Engineer: The target is the KEOPS complex Pcc1-like subunit from a Candidatus Bathyarchaeota archaeon: MERVDPSGPVYAEITIDLPGDLADVMEGSLAPEVERPTSERSQVEVVAGEGKLVIRIKASDVAALRAAVNSYLRWVGAILDVVGSIE

The starting nanobody, numbered sequentially along its chain, is: QVQLVESGGGLVQAGGSLRLSCVVSGSIFSNVVMGWYRQAPGKQRELVAAIFRNGHAKYVDSVKGRFTISKDNAKKTVYLQMNSLKPEDTADYFCNLLRLDDDISNVWGQGTQVTVSS

Co-folded model of the target and the binder:
Amino acid sequence: MERVDPSGPVYAEITIDLPGDLADVMEGSLAPEVERPTSERSQVEVVAGEGKLVIRIKASDVAALRAAVNSYLRWVGAILDVVGSIE
Amino acid sequence: QVQLVESGGGLVQAGGSLRLSCVVSGSIFSNVVMGWYRQAPGKQRELVAAIFRNGHAKYVDSVKGRFTISKDNAKKTVYLQMNSLKPEDTADYFCNLLRLDDDISNVWGQGTQVTVSS
């Protein structure tokens, strides 16, 4: 059971089932680099394993959470479009 | 401002090889997907190969086993090694950079012609 303080951080976890090595492609393309942190208002972890991509987001508030979720899903979509062009 | 300059195209006999280069100049070479596209006369531009930030590569079926995309991050250069060339590979070849920043955008080079004679 998860409790949320109204003034504390909020969390999201996105799990995407992806075929073949695409989860690894996504992880390698989207994981935050040490030299380029995500932002001061959110922390993001991107991991792949067993045909799944998991994006975990900790954000300072709901607006920051929404912004991070939207960005990562947009980036996932862009990579999927490139891969789809290869078929 | 990011710019892409392709080189390495030319005329080659069927069965031959060419290595295309794409030099990226300008801003930061990060959070990008690089690709090689080709466009034959009268046809739409099509993706041939893509290389992702972590070095994974993907290829259209018609070039698998013959073409290899690679990159050199220190030189900000992406390569396409084309072996066992066929007349149907004749096309104008374009380098593409897909930026995964706040806005998603594409940058295109001017192209380099590859002509494969029988």

Analyst: Both the complex structures and the binding outcomes are computed, not measured.

Engineer: What does L98→R do in the binder's CDR3?

Analyst: It is predicted to impair binding severely. Leucine only grazes target A78 and V82, while arginine lies against V82. A charge is probably unwelcome on this nonpolar helix face.

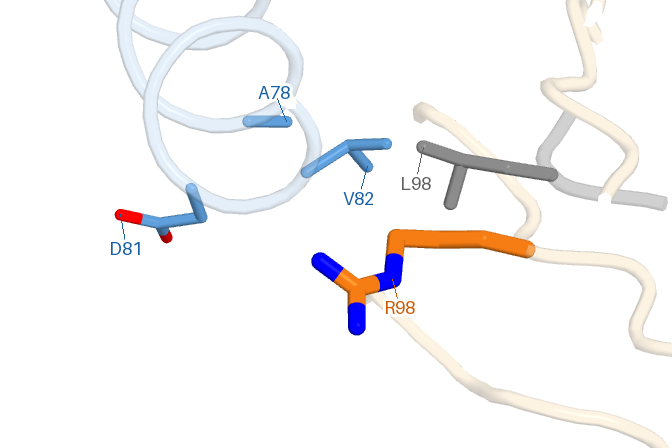
L98→R near target A78, D81 and V82, with the old side chain gray, the new one orange and target residues blue. Each close-up shows one of several predicted models, with close polar atoms joined by dashes; the discussion ignores those that don't recur across predictions.

Engineer: And L98→F?

Analyst: That ranks far worse than the parent, our best design so far. The ring rests on target A78 and V82, but the binder's framework L47 loses target V82 and S85. Both replacements may be too bulky here.

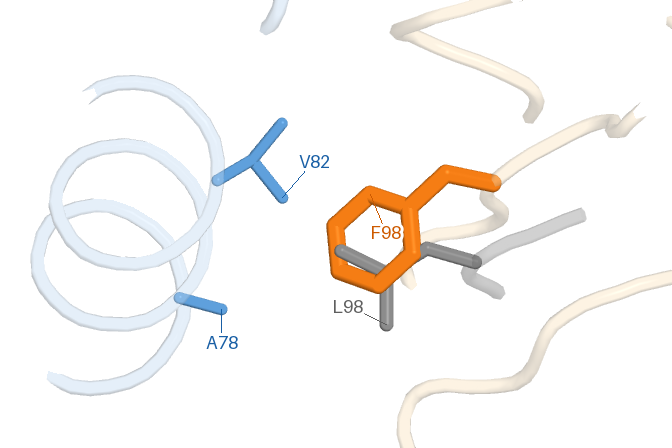
L98→F near target A78 and V82.

Engineer: How does F52→H fare in CDR2?

Analyst: It comes out far behind in the prediction. Phenylalanine sits against target V25 and I79, which plausibly suit a polar ring less well. The variant cannot be placed reliably, so its contacts are unknown.

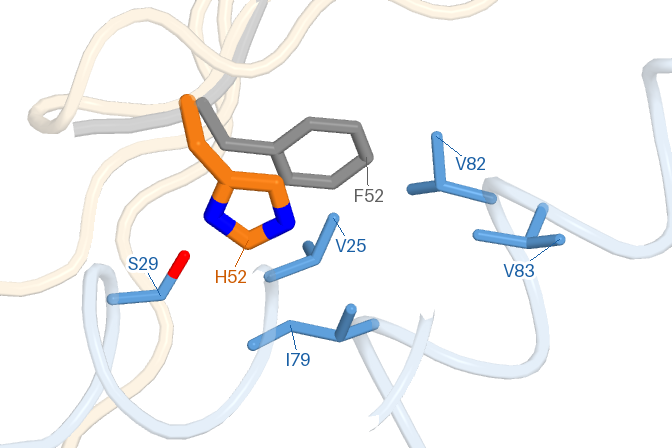
F52→H laid onto the parent's pose, near target V25, I79 and V82.

Engineer: What about S30→W/F52→L, across CDR1 and CDR2?

Analyst: The pair is expected to reduce affinity sharply. Neither residue at binder position 30 holds a steady contact. Leucine keeps target V25 but loses I79, and binder R53 loses its salt bridge to target E33. Leucine may fill the space poorly, though the replacements cannot be judged separately.

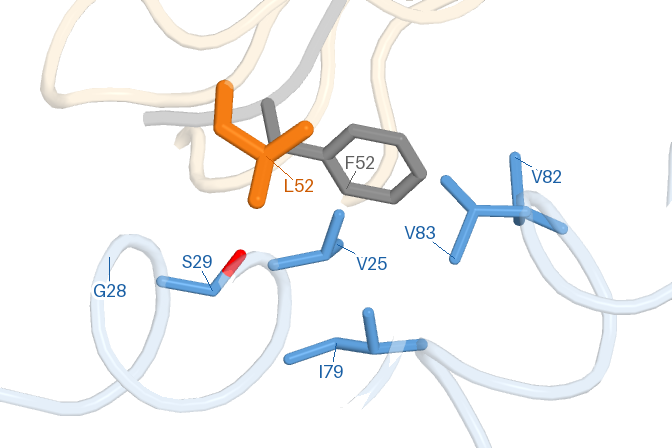
F52→L near target V25, S29 and I79.

Engineer: And H56→V/D101→G, in CDR2 and CDR3?

Analyst: This ranks better and becomes the parent. Valine touches target V25 as histidine does, and glycine keeps the backbone hydrogen bond to target W75. Binder V32 and F52 gain target S29 and V83 respectively, while binder R53 gives up hydrogen bonds to the target's backbone. A more nonpolar partner for V25 or a more flexible CDR3 could help, but neither is isolated.

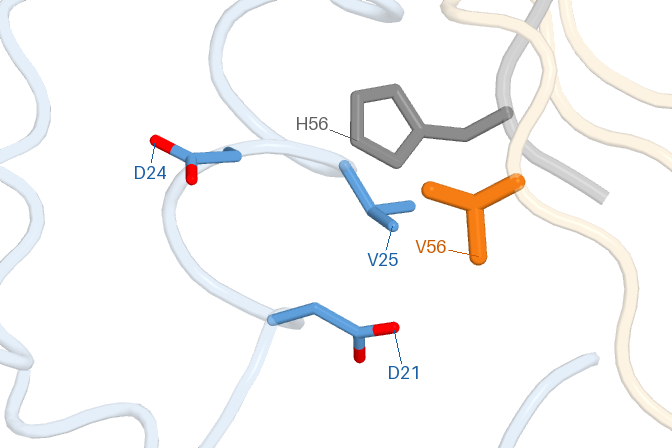
H56→V near target D21, D24 and V25.

Engineer: What happens with A50→S in CDR2?

Analyst: It is predicted to bind more weakly. Both side chains just brush target V82 and I86, so the contacts don't explain it. Perhaps a hydroxyl is costly in these greasy surroundings.

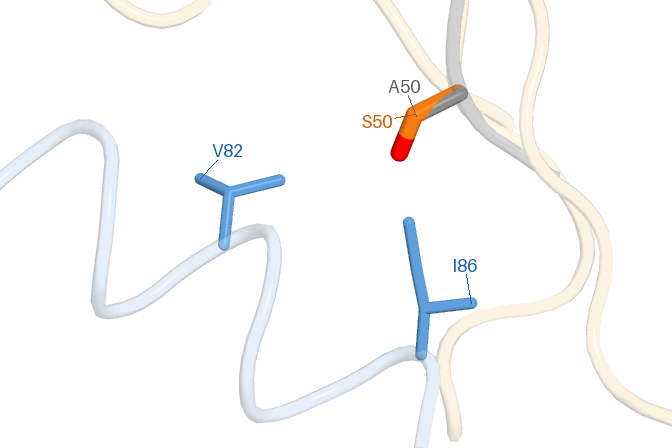
A50→S near target V82 and I86.

Engineer: What does this round's I104→V do in CDR3?

Analyst: The design comes out behind in the prediction. Isoleucine reaches target R74, W75 and A78, while valine reaches only A78. The longer aliphatic branch seems to matter.

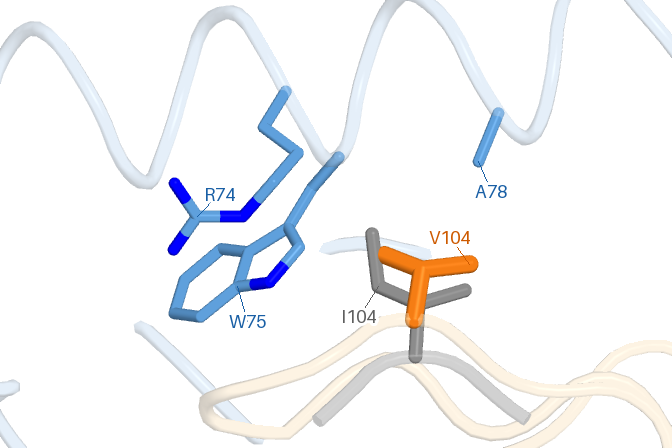
I104→V near target R74, W75 and A78.

Engineer: How about L100→K/G101→I in the same loop?

Analyst: Together they rank far worse. In the parent, leucine lies against target E33 and W75, and glycine's backbone hydrogen-bonds to W75. The variant has no trustworthy placement. Added charge or a stiffer loop could be responsible.

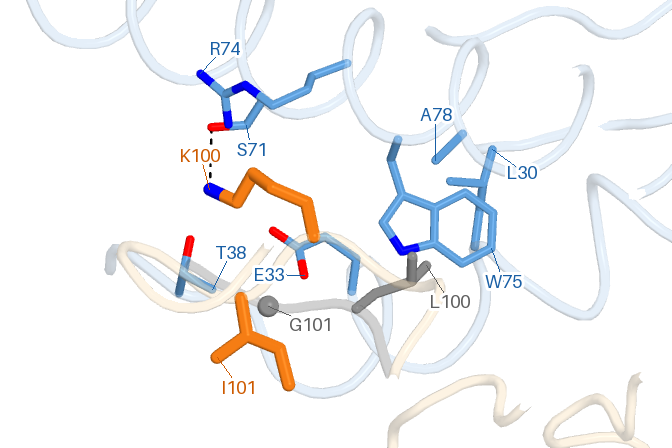
L100→K/G101→I near target E33, R74 and W75.

Engineer: And K58→H in CDR2?

Analyst: It is predicted to impair binding greatly. Histidine keeps the contact with target I86 but loses lysine's salt bridges to target D21 and E87. Being shorter and mostly neutral, it is probably a poor partner for these acids.

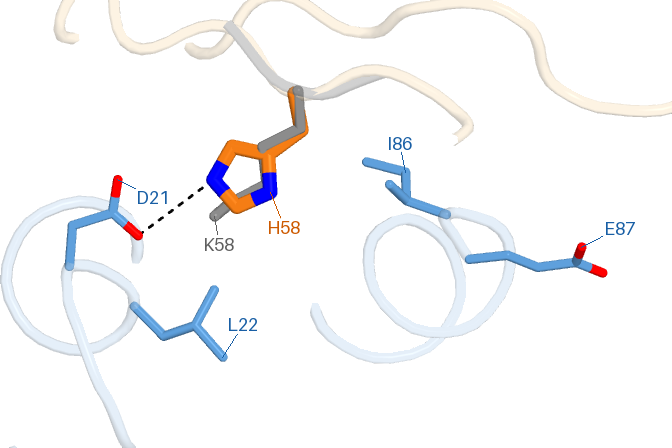
K58→H near target D21, I86 and E87.

Engineer: What comes of V32→S/N54→G, in CDR1 and CDR2?

Analyst: They are expected to reduce affinity. Valine touches target S29 and asparagine touches target V25, whereas neither smaller residue holds a steady contact. Lost packing is a likely cause, though it cannot be pinned on either one.

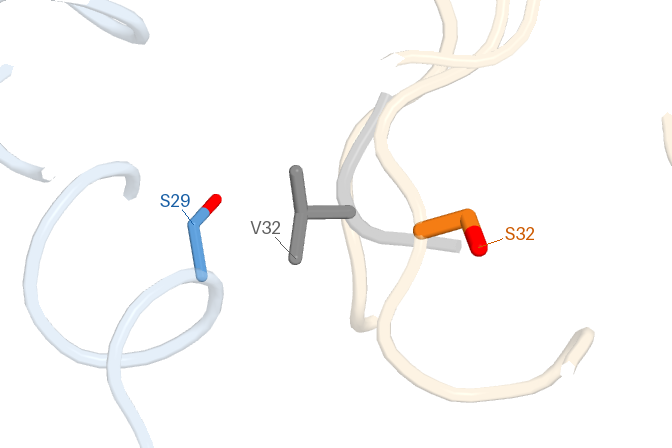
V32→S near target S29.

Engineer: And V56→D in CDR2?

Analyst: It ranks worse. Aspartate still meets target V25, but brings a negative charge to a nonpolar contact near target D21. That mismatch would also fit the earlier gain with valine.

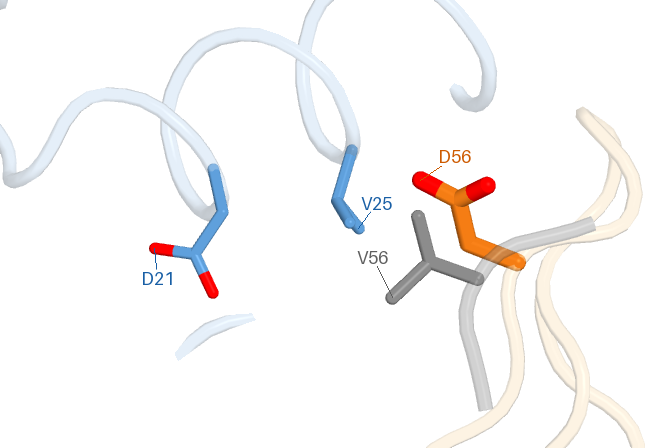
V56→D near target D21 and V25.

Engineer: What does R53→Q do in that loop?

Analyst: It is predicted to bind more weakly. In the parent, arginine lies along target G28 and P32. Glutamine keeps only G28, and although binder F52 gains target I79, that apparently fails to compensate.

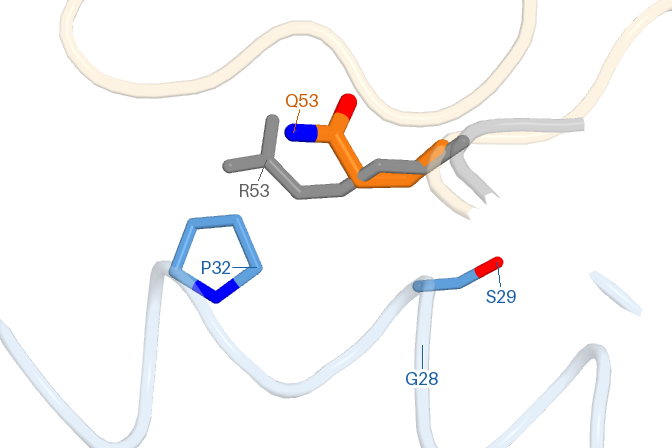
R53→Q near target G28, S29 and P32.

Engineer: And R53→G?

Analyst: That is predicted to improve binding, so it carries forward. Arginine's packing gives way to a hydrogen bond from the binder's backbone to target S29. Binder N31 now reaches target A31 and P32, and binder F52 gains target I79, although binder V32 and V60 lose contacts. Removing the side chain may let the loop settle closer, which glutamine would not allow.

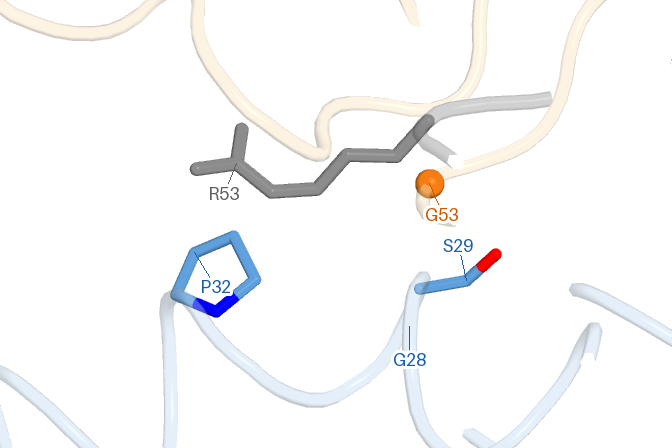
R53→G near target G28, S29 and P32.

Engineer: How does F52→Y fare next door?

Analyst: It ranks far worse. Phenylalanine now contacts target V25, I79, V82, V83 and I86. Tyrosine loses I86 and adds a hydrogen bond to the backbone of V83. That bond probably cannot repay burying a hydroxyl in so nonpolar a site.

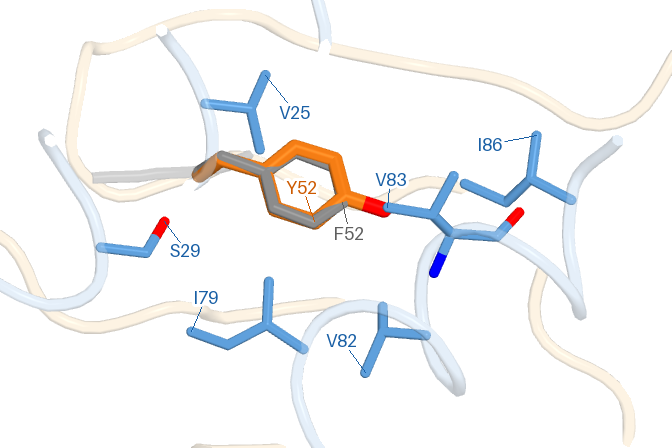
F52→Y near target V25, I79, V83 and I86.

Engineer: What about I28→N/I104→Y, in CDR1 and CDR3?

Analyst: The pair comes out behind in the prediction. Binder position 28 loses a faint contact with target R36. Tyrosine keeps target A78 but, like valine, loses R74 and W75. This suggests shape matters more than size there, though either replacement could contribute.

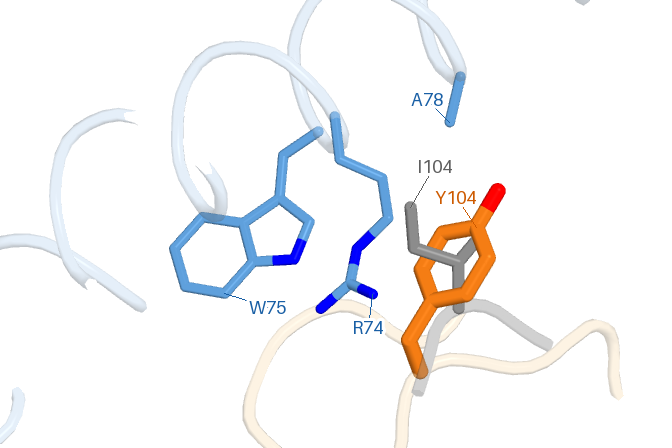
I104→Y near target R74, W75 and A78.

Engineer: And N54→Y in CDR2?

Analyst: It is expected to enhance affinity and becomes the parent. Asparagine touches target D24 and V25, while tyrosine lies on target E27 and G28 and hydrogen-bonds to E27. Binder V33 gains target S29, and binder N31 loses target A31. The ring plausibly covers the flat helix surface at G28 while finding a polar partner.

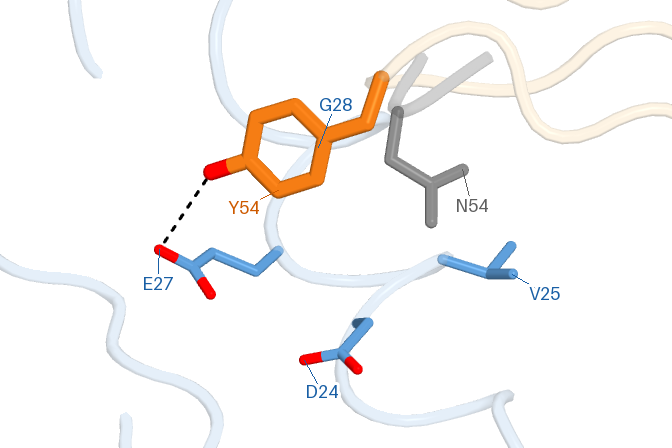
N54→Y near target D24, V25, E27 and G28.

Engineer: Which design is best overall?

Analyst: The one carrying R53→G/N54→Y/H56→V/D101→G. It ranks far better than the start, and its interface is modelled with confidence: QVQLVESGGGLVQAGGSLRLSCVVSGSIFSNVVMGWYRQAPGKQRELVAAIFGYGVAKYVDSVKGRFTISKDNAKKTVYLQMNSLKPEDTADYFCNLLRLGDDISNVWGQGTQVTVSS

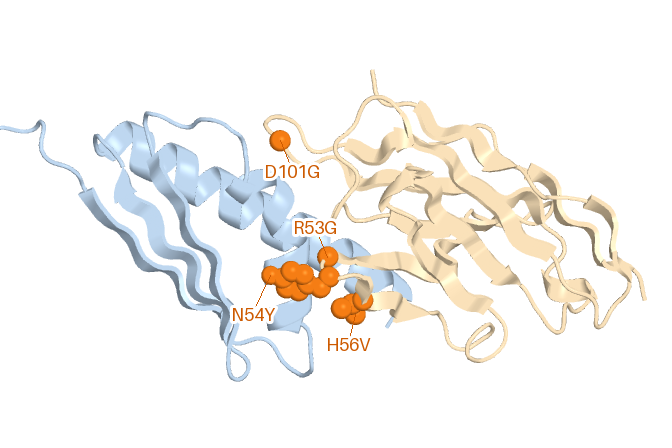
The final complex, with the target pale blue, the binder pale orange and side chains that differ from the start as orange spheres.

Engineer: So what does this target want from a binder?

Analyst: The predictions favor phenylalanine at binder position 52, against the nonpolar patch of target V25, I79, V82, V83 and I86. Around it, they favor glycine at 53 for a backbone bond to target S29, tyrosine at 54 for target E27 and G28, valine at 56 for target V25, and lysine at 58 for target D21. In CDR3, binder L98, L100 and I104 supply aliphatic packing around target W75 and A78, while the backbone of binder G101 and D102 bonds to target W75 and R74.

They disfavor polar groups at binder positions 50 and 52, an acid at 56, losing the positive charge at 58, bulkier residues at 98 and a shorter one at 104. An added contact or hydrogen bond is no guarantee of tighter predicted binding when its chemistry or size is at odds with the surroundings.